Designing an antibody Fv against a putative acyl CoA binding protein

The target is a putative acyl CoA binding protein from Apicomplexa.

Target sequence: MLDQDFQNATKYVAETKSMKVTNDQKLSFYKYYKQATVGDCNTERPGFYKLEEKAKWDSWNSVKGMSSDAAKEAYVNLLTSIQPSWRG

Starting Fv, numbered sequentially along each chain: VH: EVQLVESGGGLVQPGGSLRLSCAASGFTVSDDVMHWVRQAPGKGLEWVARISLRESSTRYADSVKGRFTISADTSKNTAYLQMNSLRAEDTAVYYCAREPEIKIGTYGSFDYWGQGTLVTVSS VL: DIQMTQSPSSLSASVGDRVTITCRASQDIKLELLNWLAWYQQKPGKAPKLLIYWAISLQSGVPSRFSGSGSGTDFTLTISSLQPEDFATYYCQQSYDDPYTFGQGTKVEIK

The predicted pose of the binder on its target:
Amino acid sequence: MLDQDFQNATKYVAETKSMKVTNDQKLSFYKYYKQATVGDCNTERPGFYKLEEKAKWDSWNSVKGMSSDAAKEAYVNLLTSIQPSWRG
Amino acid sequence: EVQLVESGGGLVQPGGSLRLSCAASGFTVSDDVMHWVRQAPGKGLEWVARISLRESSTRYADSVKGRFTISADTSKNTAYLQMNSLRAEDTAVYYCAREPEIKIGTYGSFDYWGQGTLVTVSS
Amino acid sequence: DIQMTQSPSSLSASVGDRVTITCRASQDIKLELLNWLAWYQQKPGKAPKLLIYWAISLQSGVPSRFSGSGSGTDFTLTISSLQPEDFATYYCQQSYDDPYTFGQGTKVEIK
């Protein structure tokens, strides 16, 4: 149920280019996805010249300690808040 | 409260030199990227130079390479711009500005600027 | 170098008007997620002030009447209801690649 919801939500976000999202929402989809699929941030912070990689890393590191299931739920809830009809 | 205060501007003849200072407070100059941005009278903004002490990196606009040197002194919490071989086209208000490097947020943008210091290069 | 071209160079408007300013980059300045574009306001005799970063994110303390939009090469700054304190020159700036470059500016004047 949650695993299937998460898989469907990630597919929807990847395929739906017309969805209006803020930068905070883009980074939040990224951080929850990484926390759900990889777990705690386990890489070194990127250097100065990699500004977007640094922004992504900071976002992922901010949810350190969140369980995989909690991250999946947060991802699905974020999508639902932006696009309530995403399930169809 | 983050604050940047430039000093050292003035009137100088072509070929002369000046050193600009940018005294910082409310953050440590070694934590963020310090920039110089200039504005010729009645003109737009032109990026000049940057220093990252954390990355041990400096960069310069092509128009100033070989003539200008950016530096910083952590004990004084101050960035500097040494300007040599000055030309009439270097006449501008010189701003120092901060780009966040450690703090989460506004990468790629100048979130704090000084008031500027005027450099006039004239015979 | 990435050239940033603003339009118009100047405009006249009244208090309460909706104002739009455009900025075009000479190449795509979106990486994976973010557009590496900022907007600044500059009043005469003052330093620029950051309004918008990453094309659409509002800087802390900036009134909500300011908004950014666009992606890739074409970007817009919008002031939804112009206030007396908004008469100024506005600059876009890219940070996608060295050197960081600015648009030539757009002056917003009282009609």
């Amino acid at each position: 149920m949650l695993d299937q919801d998460f898989q469907n939500a990630t597919k929807y976000v990847a395929e739906t280019k017309s969805m209006k999202v803020t930068n905070d929402q883009k980074l939040s989809f990224y951080k929850y996805y990484k926390q759900a699929t990889v777990g705690d941030c386990n890489t070194e912070r990127p250097g100065f010249y990699k500004l977007e990689e640094k922004a992504k890393w900071d976002s992922w590191n901010s949810v350190k300690g969140m369980s995989s299931d909690a991250a999946k739920e947060a991802y699905v809830n974020l999508l639902t808040s932006i696009q309530p009809s995403w399930r169809g | 409260e983050v604050q940047l205060v430039e000093s050292g501007g003035g009137l100088v003849q072509p070929g002369g030199s000046l050193r600009l200072s940018c005294a910082a407070s409310g953050f440590t100059v070694s934590d963020d990227v310090m920039h110089w941005v200039r504005q010729a009278p009645g003109k737009g903004l032109e990026w000049v130079a940057r220093i990252s002490l954390r990355e041990s990196s400096t960069r310069y606009a092509d128009s100033v390479k070989g003539r200008f040197t950016i530096s910083a002194d952590t004990s004084k919490n101050t960035a500097y711009l040494q300007m040599n071989s000055l030309r009439a086209e270097d006449t501008a208000v010189y701003y120092c500005a901060r780009e966040p490097e450690i703090k989460i947020g506004t990468y790629g943008s100048f979130d704090y600027w000084g008031q500027g210091t005027l450099v006039t290069v004239s015979s | 170098d990435i050239q940033m071209t603003q339009s118009p160079s100047s405009l006249s408007a009244s208090v309460g008007d909706r104002v739009t300013i455009t900025c075009r980059a000479s190449q795509d300045i979106k990486l994976e997620l973010l557009n590496w574009l900022a907007w600044y306001q500059q009043k005469p005799g003052k330093a620029p002030k950051l309004l918008i970063y990453w094309a659409i994110s509002l800087q802390s303390g900036v009134p909500s009447r300011f908004s950014g939009s666009g992606s890739g090469t074409d970007f817009t700054l919008t002031i939804s209801s112009l206030q007396p304190e908004d008469f100024a020159t506005y600059y876009c700036q890219q940070s996608y690649d060295d050197p960081y470059t600015f648009g030539q500016g757009t002056k917003v004047e009282i009609k």

All structures and outcomes here are computed rather than measured, so real binding may differ.

1. Could heavy-chain R50S and Y107F tighten the binder's hold? Arg50 rests against target Phe48, while Tyr107 hydrogen-bonds to target Arg45 and Asp58 and touches Leu51, Lys54 and Ala55. Result: No, the predicted hold stays similar, and the starting design remains the running best. Ser50 loses Phe48, and Phe107 keeps the packing but has no hydroxyl for the hydrogen bonds. Those contacts seem dispensable in this setting.

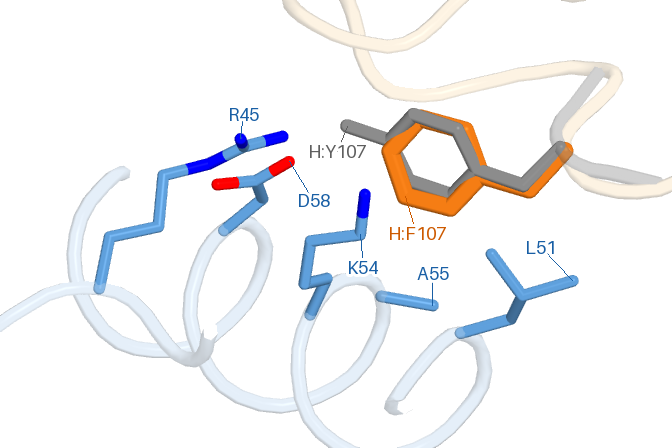
Heavy-chain Y107F is shown with the old side chain gray, the new one orange, and target Arg45, Leu51, Lys54, Ala55 and Asp58 blue. Dashes in these pictures mark polar contacts in a single prediction; a bond that most other predictions lack is treated as absent in the text.

2. What is the expected effect of light-chain E32T and L34N? Both original residues hydrogen-bond through their backbones to target Glu52. Glu32 also forms a salt bridge with target Lys56, and Leu34 lies against target Asn23 and Glu52. Result: Binding is expected to diminish greatly. The candidate cannot be placed reliably, so its contacts are unknown. Losing the charge, the nonpolar packing or both may be responsible.

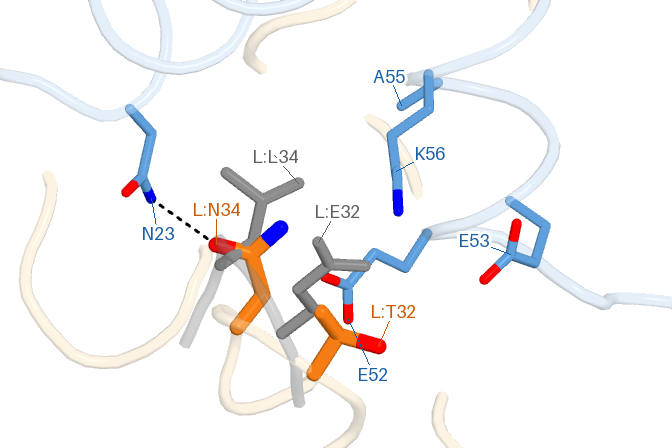
Light-chain L34N and E32T are shown with target Asn23, Glu52 and Lys56.

3. Are light-chain L34F and W36Y an improvement? Leu34 touches target Asn23 and Glu52, while Trp36 covers target Leu51 and Glu52 and hydrogen-bonds to the latter. Result: No, a large predicted regression. Phe34 additionally reaches target Lys26 and Leu27, and Tyr36 bonds to Glu52 without packing against it. Light-chain Trp54 loses target Leu27, perhaps crowded out by the new ring at 34.

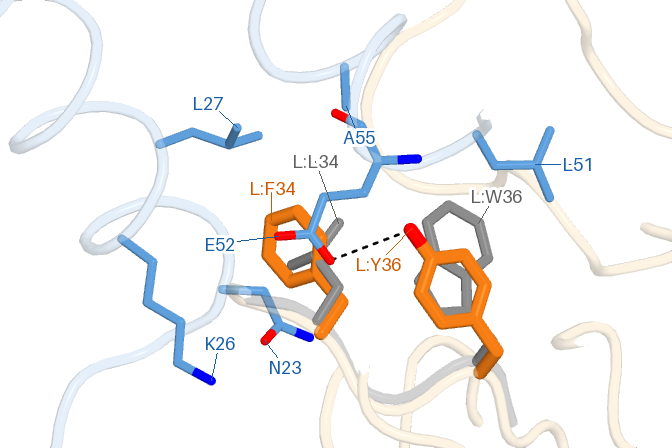
Light-chain L34F and W36Y are shown with target Asn23, Lys26, Leu27, Leu51 and Glu52.

4. Where does a candidate with light-chain L31G and I56T stand? Leu31 touches target Glu52, and Ile56 touches target Thr22 and Asn23. Result: Ahead in predicted binding, so it becomes the running best. Gly31 only grazes Glu52, while Thr56 hydrogen-bonds to Asn23. Light-chain Glu32 also no longer has its charge close to target Glu52. The new bond or the eased repulsion could explain the gain.

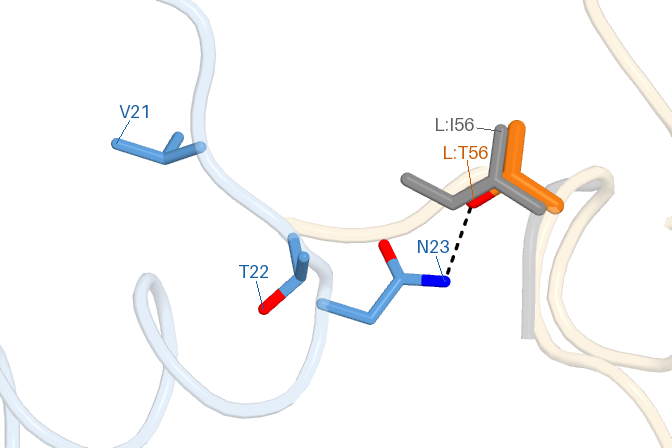
Light-chain I56T is shown with target Val21, Thr22 and Asn23.

5. Do heavy-chain E55W and the light-chain reversal T56I improve recognition? Glu55 lies against target Phe48, and Thr56 bonds to target Asn23. Result: No, predicted recognition is about the same, and neither edit is kept. Trp55 covers target Gly47 and Phe48, while Ile56 trades the bond for packing on target Thr22 and Asn23. A gain and a loss may cancel.

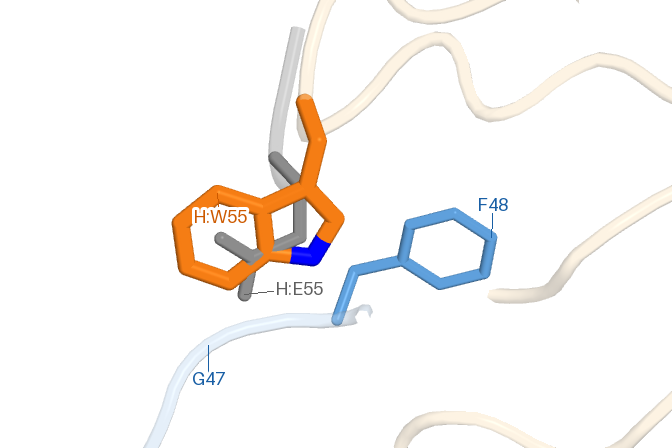
Heavy-chain E55W is shown with target Gly47 and Phe48.

6. Could heavy-chain E99F and light-chain S57L give a tighter hold? Glu99 touches target Phe48, and Ser57 hydrogen-bonds to target Asn23. Result: No, the modelled hold is far looser. No dependable arrangement of the complex emerges. Leucine cannot supply serine's side-chain hydrogen bond and phenylalanine adds bulk, but the cause is uncertain.

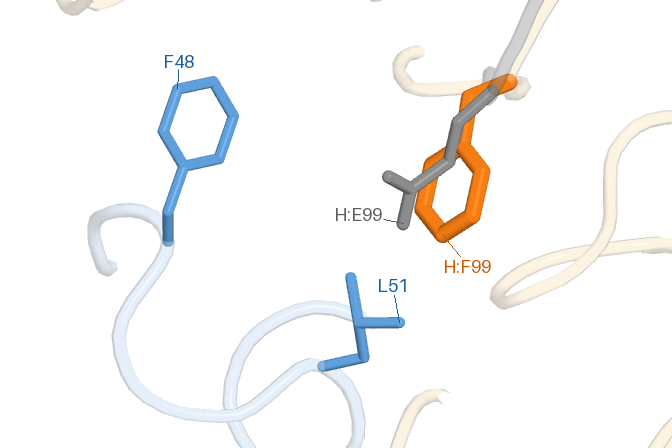
Heavy-chain E99F is shown with target Phe48 and Leu51.

7. How are heavy-chain R59F and light-chain S57Q expected to affect binding? Arg59 has no stable target contact in the running best, while Ser57 bonds to target Asn23. Result: They are expected to diminish it. Phe59 finds no lasting partner, and Gln57 merely brushes target Asn23 and Asp24. Glutamine is polar but may be too long to reproduce serine's bond.

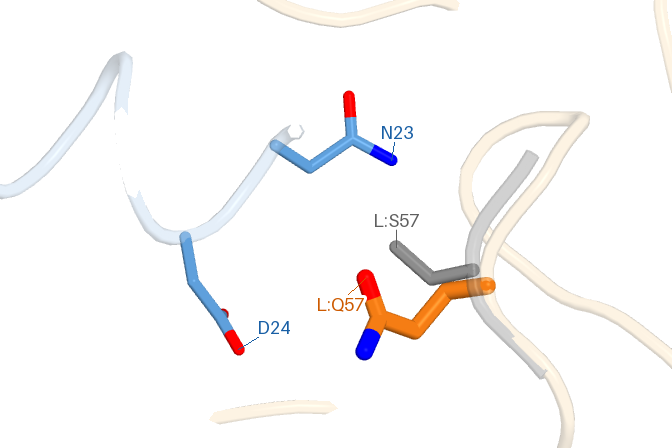
Light-chain S57Q is shown with target Asn23 and Asp24.

8. Do light-chain L34F, W36F and P99S represent an improvement? Leu34 touches target Asn23 and Glu52, Trp36 covers target Leu51 and bonds to Glu52, and Pro99 has no regular target contact. Result: No, a predicted regression. Phe34 again extends to target Lys26 and Leu27, Phe36 packs without the hydrogen bond, and Ser99 stays unengaged. Extra bulk at 34 or the missing donor at 36 may be the cost.

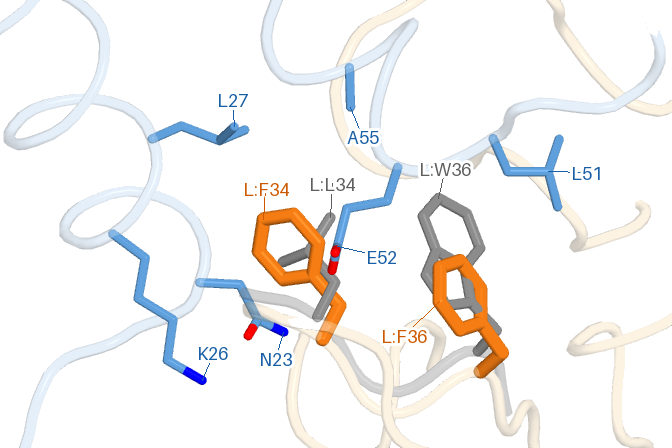
Light-chain L34F and W36F are shown with target Asn23, Lys26, Leu27, Leu51 and Glu52.

9. Where do heavy-chain S57D and light-chain L34R and S95P place the candidate? This Ser57 has no settled target contact, Leu34 meets target Asn23 and Glu52, and Ser95 grazes target Leu51. Result: Far behind the running best in predicted binding. The modelled complex is too uncertain to read. Arginine may suit leucine's site poorly, or proline may distort its loop.

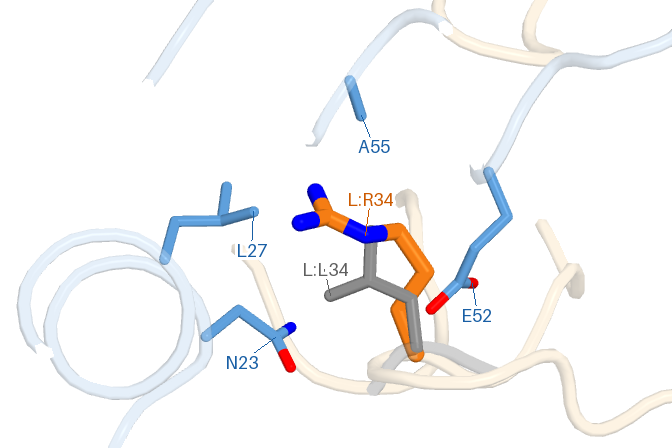
Light-chain L34R, overlaid on the earlier design's pose, is shown with target Asn23, Leu27, Glu52 and Ala55.

10. Do heavy-chain D32Y, S52Y and I104P confer better recognition? None of the three original residues consistently touches the target in the running best. Result: Yes, predicted recognition improves, and all three carry forward. Tyr52 and heavy-chain Ser57 now lie against target Phe48, and heavy-chain Glu101 gains a salt bridge to target Arg45. Aromatic packing around Phe48 is a plausible reason, though Tyr32 and Pro104, still without stable contacts, could help by shaping the loops.

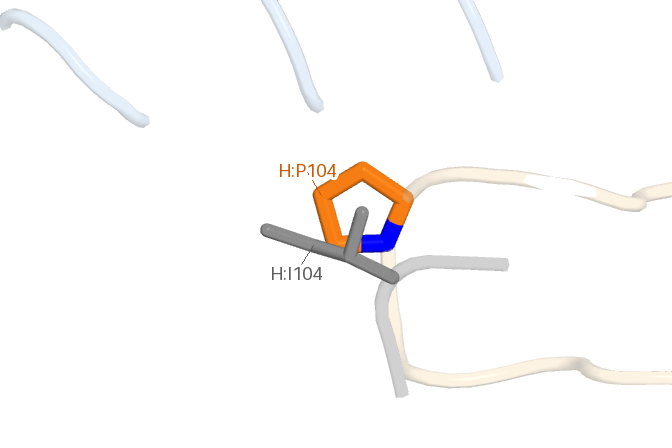
Heavy-chain I104P is shown with no target residue near enough to draw.

11. Could heavy-chain S57R and G108S with light-chain S95K tighten the hold? Ser57 touches target Phe48, while Gly108 and Ser95 skim target Leu51. Result: No, the predicted hold is much looser. Arg57 keeps Phe48, Ser108 has no stable contact, and Lys95 still skims Leu51. Heavy-chain Arg50 shifts from target Phe48 to Tyr49, suggesting that the larger side chains disturb the surrounding fit.

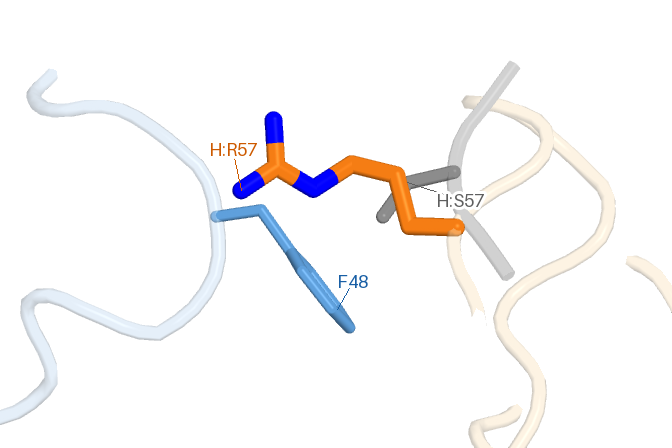
Heavy-chain S57R is shown with target Phe48.

12. What effect is expected from heavy-chain R50T and Y52D with light-chain W54F? Arg50 and Tyr52 both touch target Phe48, and Trp54 spans target Asn23 and Leu27. Result: Binding is expected to weaken. Thr50 and Asp52 leave Phe48, and Phe54 keeps Asn23 but loses Leu27. New salt bridges from heavy-chain Asp52 and Glu55 to target Lys54 apparently cannot make up for the lost packing.

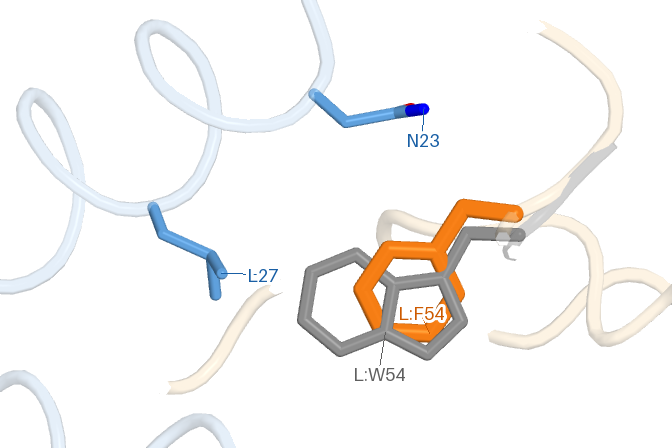
Light-chain W54F is shown with target Asn23 and Leu27.

13. Is a candidate with light-chain L34Q and S95Q an improvement? Leu34 rests on target Asn23 and Glu52, and Ser95 just reaches target Leu51. Result: No, a large computed regression. There is no trustworthy pose to explain it, though a polar amide may be a poor substitute for leucine's nonpolar branch.

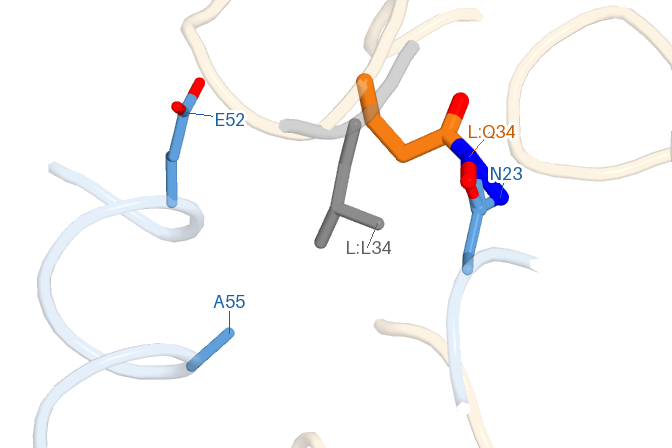
Light-chain L34Q is shown with target Asn23, Glu52 and Ala55.

14. How does a candidate with heavy-chain E55W and I102N stand against the running best? Glu55 touches target Phe48, and Ile102 brushes target Arg45. Result: Ahead in predicted binding, and both edits are kept. Trp55 covers target Gly47 as well as Phe48, while Asn102 has no lasting contact. The broad indole ring may help, which would fit candidate 5 if losing light-chain Thr56 offset it there, but E55W is not tested alone.

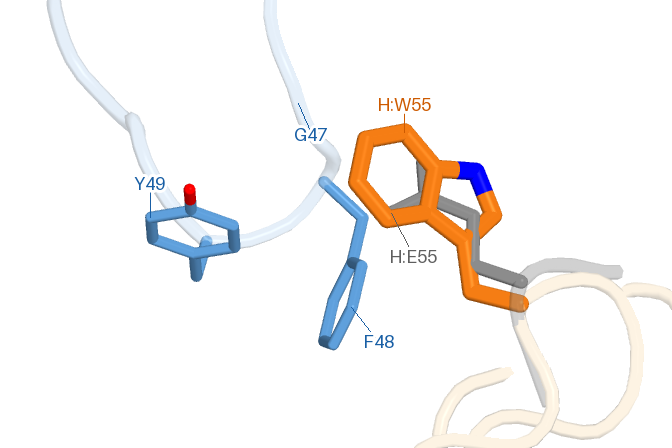
Heavy-chain E55W is shown with target Gly47, Phe48 and Tyr49.

15. Do light-chain L33I and Y53Q improve recognition? Leu33 touches target Tyr30 and Lys56 and bonds through its backbone to target Lys26 and Glu52. Tyr53, in the framework, grazes target Asn23. Result: No, predicted recognition is essentially unaffected, and the running best stays. Ile33 shifts its packing to Lys26, and Gln53 remains peripheral. Both backbone bonds survive, which may explain the tolerance.

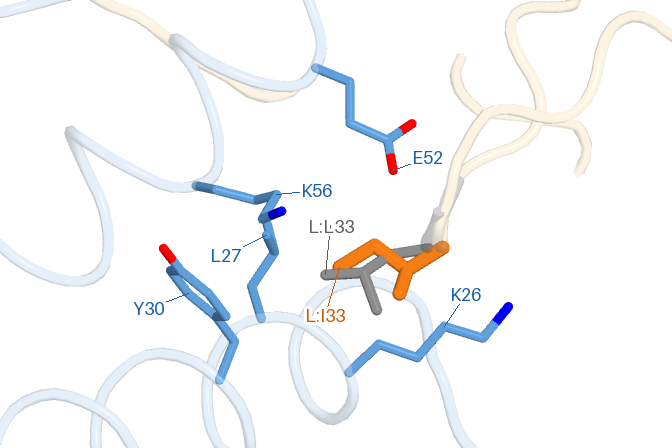
Light-chain L33I is shown with target Lys26, Tyr30, Glu52 and Lys56.

16. Could heavy-chain E99D and light-chain E32Q strengthen the hold? Glu99 now just reaches target Leu51, while Glu32 pairs with target Lys56 and makes a backbone bond to target Glu52. Result: No, the computed hold is far looser. Asp99 has no stable contact, and Gln32 keeps the backbone bond but reduces the salt bridge to a hydrogen bond. Heavy-chain Glu101 and Tyr107 also lose bonds to target Arg45, so either the missing charge or an unsettled heavy-chain loop could be responsible.

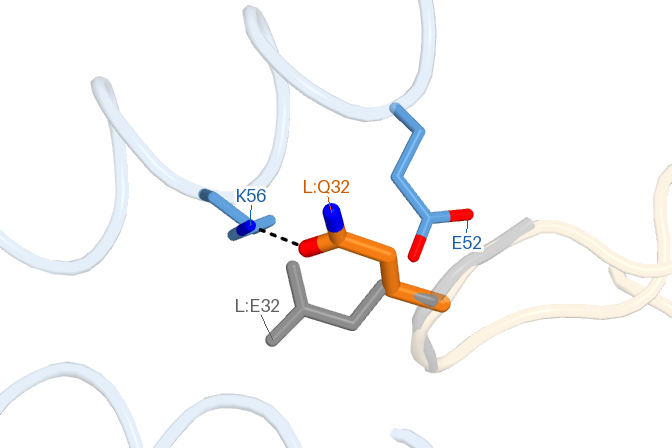
Light-chain E32Q is shown with target Glu52 and Lys56.

17. What is the expected effect of heavy-chain Y52L and light-chain L34I? Tyr52 lies against target Phe48, and Leu34 against target Asn23 and Glu52. Result: Binding is expected to diminish. Both new residues keep the same partners, so their contacts do not explain the decline. Shape may matter, since the aromatic ring is gone and light-chain Leu33 loses target Tyr30.

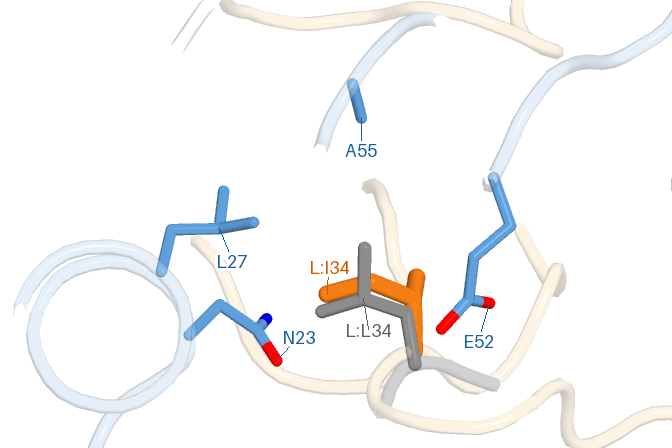
Light-chain L34I is shown with target Asn23, Leu27, Glu52 and Ala55.

18. Are heavy-chain R50I and Y107M an improvement? Arg50 touches target Phe48, while Tyr107 bonds to target Arg45 and Asp58 and rests on Lys54 and Ala55. Result: No, a predicted regression. Both replacements keep the packing, but the hydrogen bonds go, and heavy-chain Val33 and Glu101 lose Phe48. Candidate 1 tolerates losing those bonds, so the missing ring or thinner packing around Phe48 seems the likelier cause.

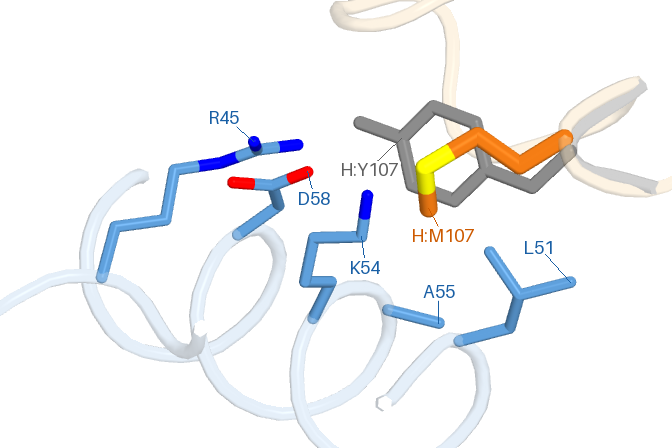
Heavy-chain Y107M is shown with target Arg45, Lys54, Ala55 and Asp58.

The overall best is candidate 14, predicted to bind far better than the start and modelled with a confident interface. It carries light-chain L31G and I56T and heavy-chain D32Y, S52Y, E55W, I102N and I104P.

Final sequence: VH: EVQLVESGGGLVQPGGSLRLSCAASGFTVSDYVMHWVRQAPGKGLEWVARIYLRWSSTRYADSVKGRFTISADTSKNTAYLQMNSLRAEDTAVYYCAREPENKPGTYGSFDYWGQGTLVTVSS VL: DIQMTQSPSSLSASVGDRVTITCRASQDIKGELLNWLAWYQQKPGKAPKLLIYWATSLQSGVPSRFSGSGSGTDFTLTISSLQPEDFATYYCQQSYDDPYTFGQGTKVEIK

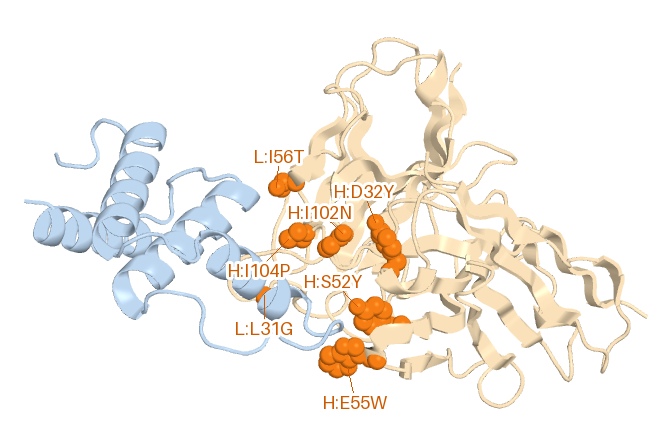
The whole final complex is shown with the target pale blue, the binder pale orange and the side chains that differ from the start as orange spheres.

What does this target want from a binder? Every candidate combines edits, so preferences at single positions are inferences. On the heavy chain, the predictions favor surrounding target Phe48 with aromatics at 52 and 55, supported by Val33, Arg50 and a small Ser57. They also favor acidic Glu101 between target Arg45 and Lys54, and an aromatic ring at 107 against target Lys54 and Ala55.

On the light chain, they favor an acid at 32 for target Lys56, leucine at 34 and tryptophan at 36, with the backbone of 32 to 34 bonding to target Glu52. Light-chain Trp54 spans target Asn23 and Leu27, and small hydroxyl side chains at 56 and 57 bond to that asparagine.

The predictions argue against trading Phe48 packing for salt bridges, and against replacing light-chain Leu34, even with isoleucine. Every candidate that alters light-chain Ser95 or heavy-chain Glu99 also falls far behind, so slight contact with the target is no assurance that a position is free to change.